# Fitting a Helical Minibinder to the Loops of a Pyrophosphokinase

How can stiff helices grip a surface made mostly of loops, where greasy side chains lie among glycines and charged groups? That is the problem posed by this site on 2-amino-4-hydroxy-6-hydroxymethyldihydropteridine pyrophosphokinase from a Saprospiraceae bacterium.

Target sequence: MAIRKLFIGIGSNLGDRLHYLTSAKSQIELKFNAVPMCSSIYESEPWGFKEQEPFLNQVISVETELNPLKIWDLLFDIEKNLGRLRVLKFGPRTIDLDIILLGTMYFKNHSLTIPHPQMQRRRFVLEPLAELDCEIIHPLFSTSIKQLLIDCEDAGQITKYHHYEKQS

Starting 86-residue binder: SLSPELKEIFAEILKKLAEVAKENGGDEKDIKELVKAAEDMQKEGFTRENLERGKNALERIVKQIPLEPVRLVIKAMIKMIKALLQ

This is the structural model for those sequences.
């Protein structure tokens, strides 16, 4: 298989959000046997149920030879290991792992679509993705990530998240 | 202040959470009370009475659950109900 750049969206709005992001990245490093490149972490205000914790989101990339279904299986296992409760579709969650892009591939079956079918509508995906590589051309829309971000109609406010790791 | 769609989604989350709690150590009486409160929220809309019943059931259930990820979701839902009661 050819080596492709995999972009993964990582999100959390439940519990120790930074811990969940960090744990997911560590498991991705281990399972993909590759050190990920990471965007800044972004924070968005809650919407709908305003008393929720804000979401933390990040995009990371790794190089991989794995096919889409194997990648999906690995990410599913990581979510399970980190306590993702899948029956709660719209509720708070410890972790979300989404395949955003896999090289220039288009892949679709019943369970998985690559590129992620909602990425063009999600500012919390496009901002960190553009930070890593704004020149990527979306294989379906034939436009750059930079242009998708400019065109994004998501009105939700996001900011770069600043955090201080506790010295231990 | 929640839209009808968000109120429906909230009640569905509570019913799904009840299923998870039942499988993870939740007491059957408390689970039934949570489900009843959620069903009443769907039928009557949010009232102080059905929100309090849901919250009280969740507060008992959270003490029964050994798995931290499930407890975290329950605590988040309790916090949301407390805010709705304000």
């Amino acid at each position: 298989m050819a080596i492709r750049k995999l972009f993964i969206g990582i999100g959390s709005n439940l519990g120790d959000r930074l811990h969940y992001l960090t744990s997911a990245k560590s498991q991705i490093e281990l399972k993909f046997n590759a050190v990920p490149m990471c965007s800044s972490i972004y924070e968005s205000e809650p919407w709908g149920f305003k008393e929720q914790e804000p979401f933390l989101n990040q995009v990371i990339s790794v190089e991989t030879e794995l096919n889409p279904l194997k990648i999906w299986d690995l990410l599913f296992d990581i979510e399970k290991n980190l306590g993702r409760l899948r029956v709660l579709k719209f509720g708070p969650r410890t972790i979300d792992l989404d395949i955003i892009l896999l090289g220039t591939m288009y892949f679709k079956n019943h369970s998985l679509t690559i590129p992620h079918p909602q990425m063009q509508r999600r500012r919390f995906v496009l901002e960190p993705l553009a930070e890593l590589d704004c020149e990527i051309i979306h294989p379906l829309f034939s436009t750059s990530i930079k242009q998708l971000l400019i065109d994004c109609e998501d009105a939700g406010q996001i900011t770069k998240y600043h955090h201080y790791e506790k010295q231990s | 202040s929640l839209s009808p769609e968000l109120k429906e989604i909230f009640a569905e989350i509570l019913k799904k959470l009840a299923e998870v709690a039942k499988e993870n150590g939740g007491d059957e009486k408390d689970i039934k009370e949570l489900v009843k409160a959620a069903e009443d929220m769907q039928k009557e809309g949010f009232t102080r009475e059905n929100l309090e019943r849901g919250k009280n059931a969740l507060e008992r259930i959270v003490k029964q659950i050994p798995l931290e990820p499930v407890r975290l979701v329950i605590k988040a839902m309790i916090k949301m109900i407390k805010a709705l009661l304000q």

All structures and outcomes here come from computation, not from experiment.

The binder meets the target mainly through helices 1 and 4. Each mutant carries substitutions in the binder and is compared with the reference, the best design so far, beginning with the starting sequence.

## 1. Pro69 to Ser

Would Pro69 to Ser, in helix 4, likely compromise the binder's hold?

Result: Unlikely; the predicted hold stays about the same. Serine rests against target Gly83 as proline does, so the ring appears dispensable.

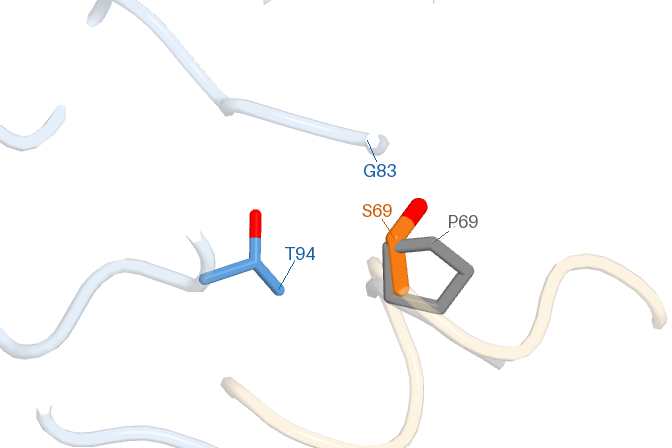
Pro69 to Ser near target Gly83 and Thr94, with the old side chain gray, the new one orange and target residues blue. Only one of the repeated predictions is pictured each time, with dashes for its possible hydrogen bonds; the description keeps to bonds found in a majority of the models.

## 2. Val70 to Tyr, Leu72 to Ile

Briefly, what do Val70 to Tyr and Leu72 to Ile mean for binding?

Result: They are predicted to impair it. In the reference, Val70 touches target Leu85, while Leu72 covers target Leu14 and Gly15. The mutant cannot be placed reliably, so its contacts offer no explanation.

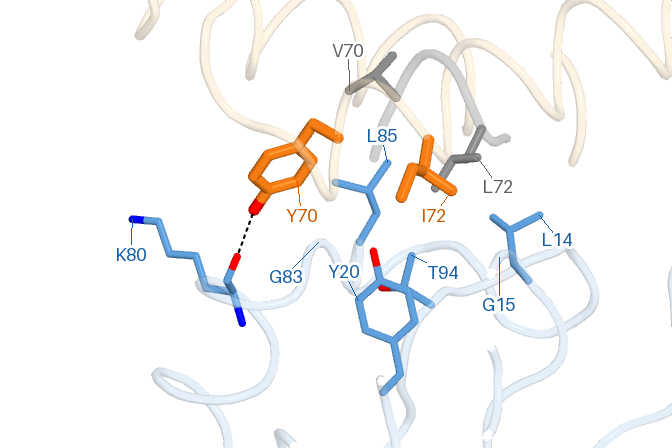
Val70 to Tyr and Leu72 to Ile, with target Leu14, Gly15 and Leu85.

## 3. Leu2 to Phe, Leu17 to Trp

Do Leu2 to Phe, in the opening loop, and Leu17 to Trp, in helix 1, compromise binding?

Result: Yes, predicted binding declines. The original leucines meet target Phe49 and Leu88, respectively. Either aromatic replacement might be too bulky, but no dependable arrangement emerges to tell us.

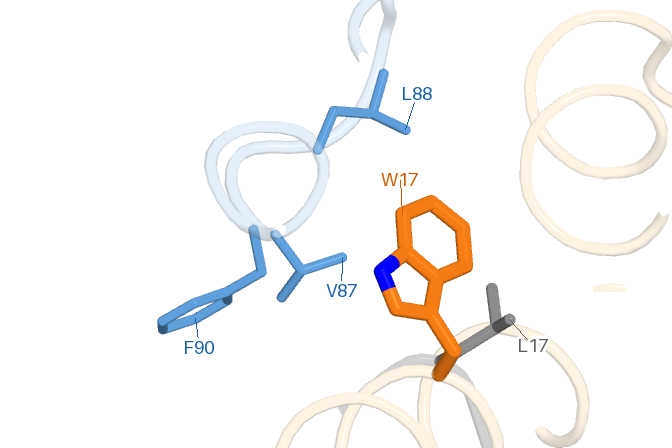
Leu17 to Trp, with target Val87, Leu88 and Phe90.

## 4. Ala76 to Ser

If you tried Ala76 to Ser in helix 4, what would you anticipate?

Result: Essentially no change in predicted binding. Both residues lie against target Pro92, which suggests room for an added hydroxyl.

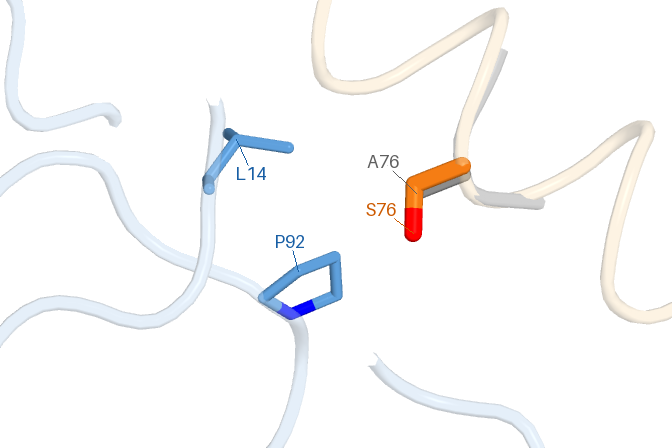
Ala76 to Ser, with target Leu14 and Pro92.

## 5. Ile13 to Tyr

How would you describe the impact of Ile13 to Tyr, in helix 1?

Result: Negligible, by prediction. Isoleucine leans on target Phe90, whereas tyrosine reaches target Leu88 and Gly91. The exchange apparently comes out even.

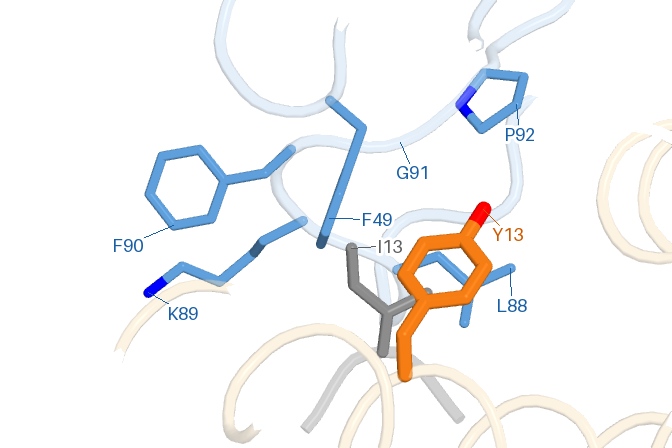
Ile13 to Tyr, with target Leu88, Phe90 and Gly91.

## 6. Ile13 to Gly, Val73 to Met

Would Ile13 to Gly with Val73 to Met likely loosen the hold?

Result: Unlikely; the predicted hold tightens greatly, and this mutant becomes the reference. Gly13 gives up target Phe90 and only grazes target Val87 and Leu88. Met73, in helix 4, keeps target Leu14 and Leu85 but trades Leu88 for Val87 and Pro92.

Binder Phe10 and Met77 now meet target Leu88, and binder Ile9 gains target Lys89, although binder Met80 leaves target Phe49 and Glu51. Perhaps glycine makes room for the loop while flexible methionine fills in beside it, but neither substitution can be credited alone.

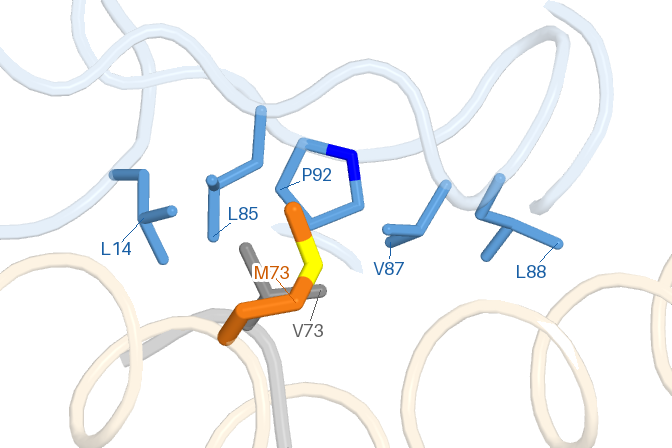
Val73 to Met, with target Leu14, Leu85, Val87, Leu88 and Pro92.

## 7. Phe10 to Gln, Pro69 to Lys

What do Phe10 to Gln and Pro69 to Lys do to binding?

Result: They impair predicted binding severely. Gln10 keeps target Phe49 but loses Leu88. Lys69 extends beyond target Gly83 to Leu85, and binder Met73 loses target Pro92. Placing polar groups beside greasy partners may be costly at either position.

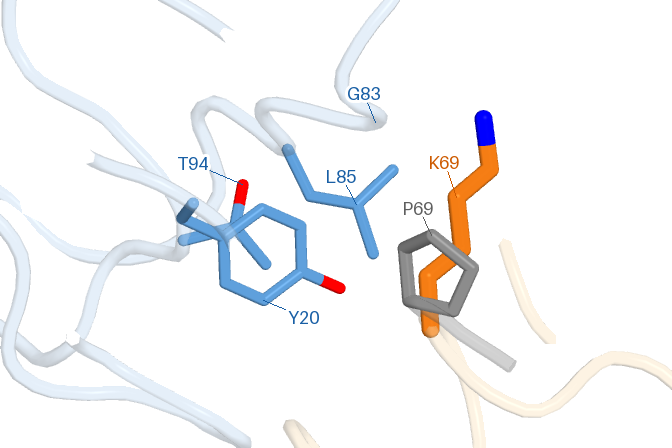
Pro69 to Lys, with target Gly83 and Leu85.

## 8. Val70 to Leu, Met80 to Asn

Tell me whether Val70 to Leu and Met80 to Asn, both in helix 4, compromise binding.

Result: Yes, predicted binding suffers badly. Leu70 meets target Leu85 more fully than valine does. Asn80 hydrogen-bonds to the backbone of target Glu51, but gives up methionine's contacts with target Gln52, Leu88 and Pro92. That lost packing may outweigh the bond, though Leu70 could also contribute.

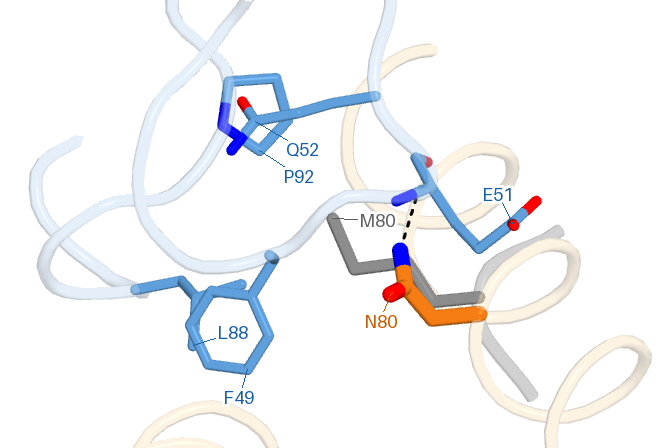
Met80 to Asn, with target Glu51, Gln52, Leu88 and Pro92.

## 9. Leu2 to Arg, Ala83 to Val

What would you anticipate from Leu2 to Arg with Ala83 to Val?

Result: A decline in predicted binding. Arg2 leaves target Phe49 and merely brushes target Glu51, forming no salt bridge. Binder Val83 touches that glutamate as alanine does, while binder Met77 loses target Leu88. Reduced hydrophobic cover is a plausible cause.

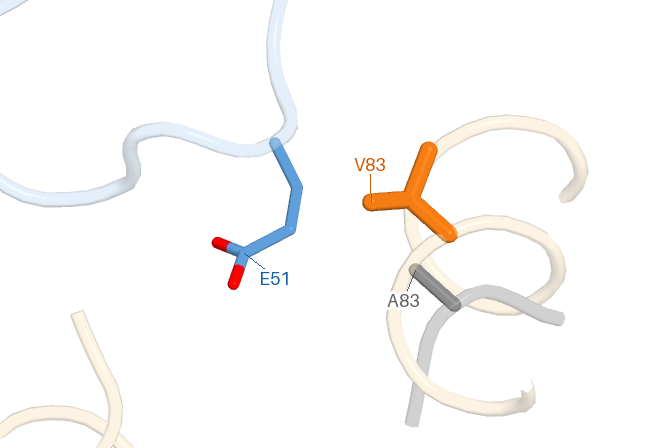
Binder Ala83 to Val, with target Glu51.

## 10. Leu6 to Tyr

How would you rate the impact of Leu6 to Tyr, in helix 1?

Result: Most likely negligible for predicted binding. Tyrosine retains target Gly48 and Phe49 and adds Phe90, yet the extra aromatic contact brings no clear benefit. Leu6 stays.

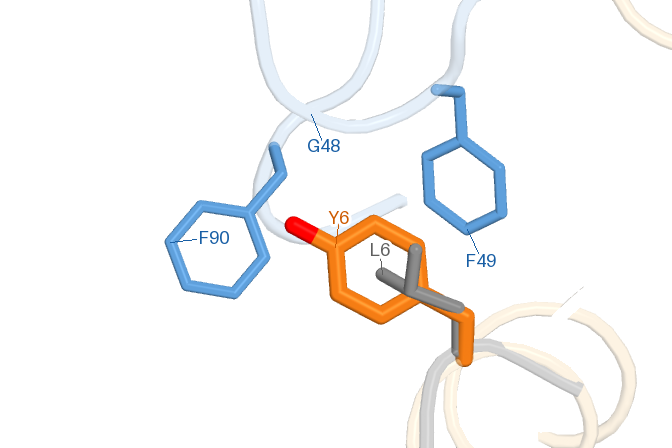
Leu6 to Tyr, with target Gly48, Phe49 and Phe90.

## 11. Pro69 to Phe, Ala76 to Ile

Would Pro69 to Phe and Ala76 to Ile likely compromise the hold?

Result: Yes, the predicted hold weakens sharply. Phe69 still meets target Gly83. Ile76 presses on target Pro92, which alanine only grazes, and binder Met80 loses that proline. The added bulk may disturb how helix 4 sits.

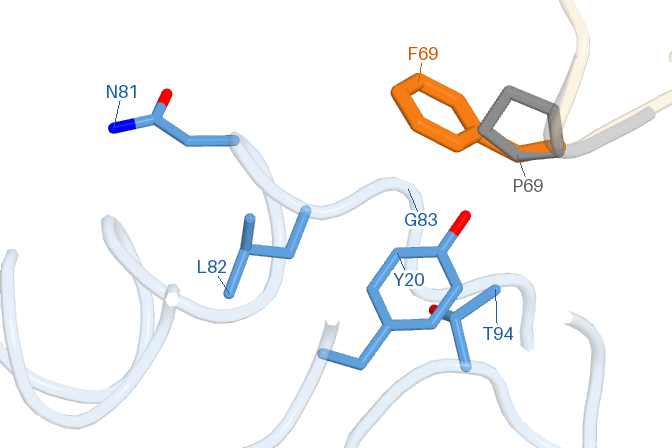
Pro69 to Phe, with target Tyr20, Leu82 and Gly83.

## 12. Leu72 to Val

Briefly, how does Leu72 to Val affect binding?

Result: It is predicted to impair it. Valine still touches target Leu14 and Gly15. Binder Glu68 gains a hydrogen bond to target Tyr20, while binder Lys79 loses target Glu51. Isoleucine here also appeared in a weaker mutant, so branching next to the backbone may fit less well than leucine's shape.

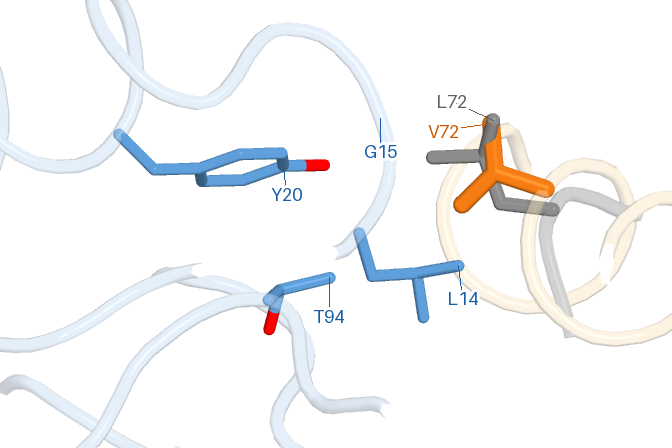
Leu72 to Val, with target Leu14, Gly15 and Tyr20.

## 13. Ile9 to Glu, Gly13 to Ala

Do Ile9 to Glu and Gly13 to Ala, both in helix 1, compromise binding?

Result: Yes, predicted binding falls steeply. Glu9 keeps target Lys89 but loses isoleucine's contacts with target Phe49 and Phe90. Ala13 now bears on target Leu88, which binder Phe10 loses. Uncovered rings or a crowded loop could each be responsible.

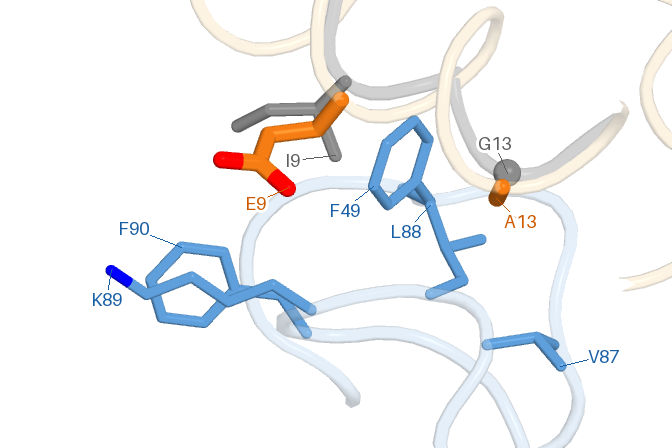
Ile9 to Glu and Gly13 to Ala, with target Phe49, Leu88, Lys89 and Phe90.

## 14. Phe10 to Tyr, Pro69 to Ala

If you tried Phe10 to Tyr with Pro69 to Ala, what would you expect?

Result: Essentially unchanged predicted binding. Tyr10 preserves the ring's contacts with target Phe49 and Leu88, and Ala69 stays against target Gly83. Keeping one position aromatic and the other small seems sufficient.

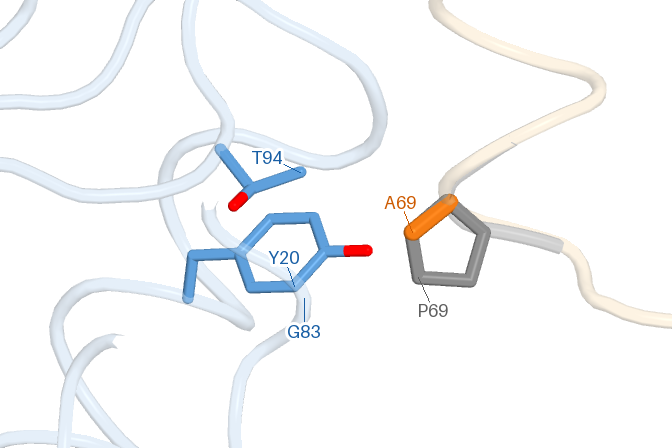
Pro69 to Ala, with target Tyr20, Gly83 and Thr94.

## 15. Met73 to Ala, Ala83 to Lys

How would you describe the impact of Met73 to Ala with Ala83 to Lys?

Result: Negative, by prediction. Ala73 scarcely reaches target Leu14 and Leu85 and loses Val87 and Pro92 altogether. Binder Lys83 touches target Glu51 without a salt bridge. The space left by methionine is a likely, though unisolated, cause.

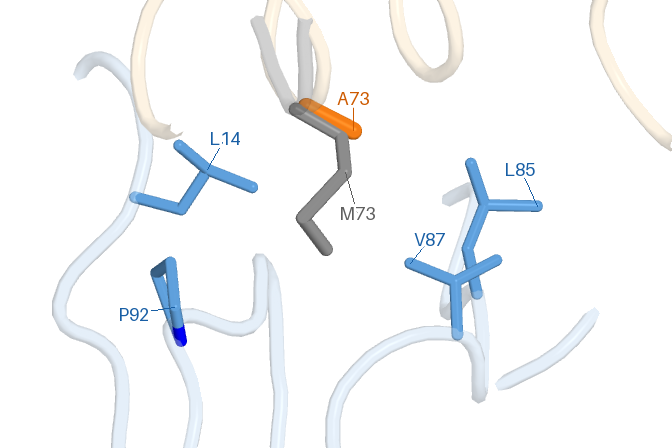
Met73 to Ala, with target Leu14, Leu85, Val87 and Pro92.

## 16. Ile9 to Asp

Would Ile9 to Asp likely compromise the hold?

Result: Unlikely; the predicted hold tightens, and this mutant becomes the reference. Aspartate keeps target Phe49, Lys89 and Phe90, adds Leu88, and hydrogen-bonds to the backbone of Lys89 and Phe90. Binder Glu5 and Leu6 also gain target Phe90, though binder Phe10 loses target Leu88.

The short carboxylate side chain appears well placed to accept bonds from the loop's amide groups. The longer glutamate, tried alongside Ala13, makes no such bonds, so geometry probably matters beyond charge.

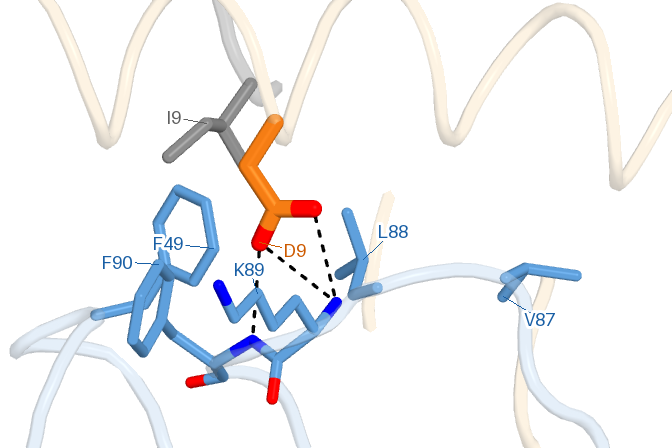
Ile9 to Asp, with target Phe49, Leu88, Lys89 and Phe90.

## 17. Pro69 to Leu, Ala83 to Gly

What do Pro69 to Leu and Ala83 to Gly mean for binding?

Result: They are predicted to impair it greatly. Leu69 keeps target Gly83, while the binder's new glycine hardly reaches target Glu51. These modest contact changes do not explain so large a drop, though leucine might crowd the site or glycine loosen the helix.

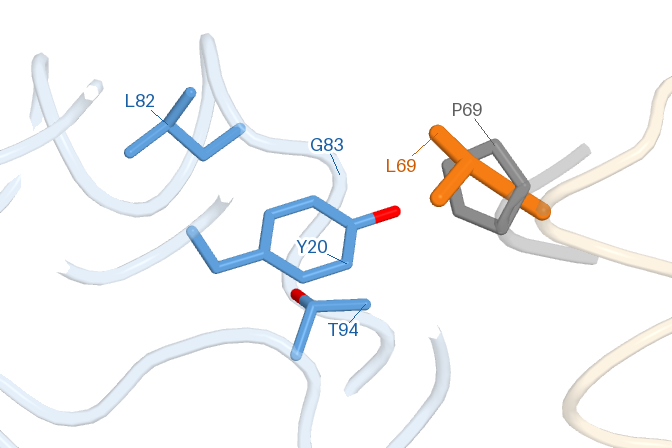
Pro69 to Leu, with target Tyr20, Leu82 and Gly83.

## 18. Met77 to Tyr

Tell me if Met77 to Tyr, in helix 4, compromises binding.

Result: Yes, predicted binding is heavily compromised. Tyrosine still touches target Leu88, but binder Met80 loses target Leu88 and Pro92, and binder Asp9 loses target Phe49. The rigid ring probably disrupts packing that flexible methionine accommodates.

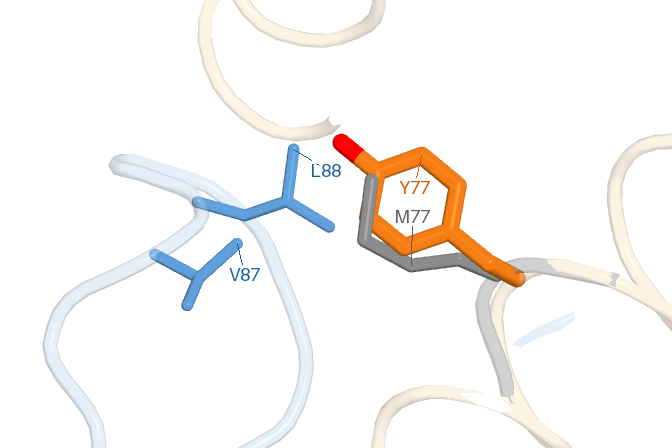
Met77 to Tyr, with target Val87 and Leu88.

## What this target wants from a binder

The best design is mutant 16, carrying Ile9 to Asp, Ile13 to Gly and Val73 to Met. Its interface is modelled confidently, and its predicted binding far exceeds that of the start.

Final sequence: SLSPELKEDFAEGLKKLAEVAKENGGDEKDIKELVKAAEDMQKEGFTRENLERGKNALERIVKQIPLEPVRLMIKAMIKMIKALLQ

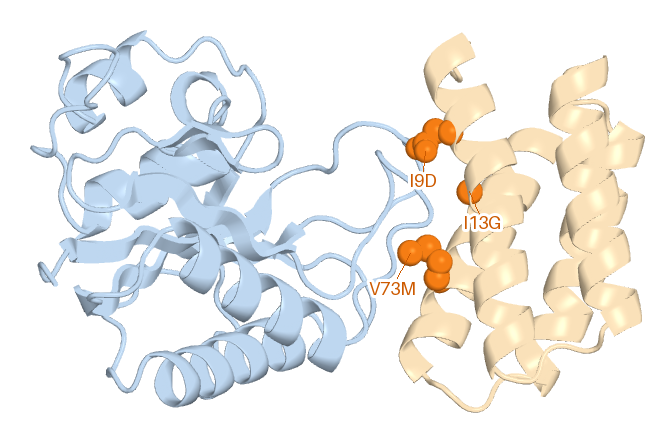
The whole final complex, with the target pale blue, the binder pale orange and side chains that differ from the start as orange spheres.

On helix 1, the predictions favor Asp9 bonding to the backbone of target Lys89 and Phe90, with Gly13 nearby. Binder Leu2, Leu6 and Phe10 cover target Phe49, and tyrosine is tolerated at 6 or 10.

On helix 4, they favor flexible methionines at 73, 77 and 80, spread over target Phe49, Leu85, Val87, Leu88 and Pro92. They also favor Leu72 against target Leu14 and Gly15, and small side chains at 69 and 76. Binder Lys79 forms a modelled salt bridge with target Glu53, though its contribution is untested.

The clearest substitutions to avoid are Met77 to Tyr and Leu72 to Val. Paired substitutions also caution, less decisively, against bulk at binder positions 69 and 76, shortening Met73 or Met80, and replacing Leu2, Phe10 or Ala83 with polar residues.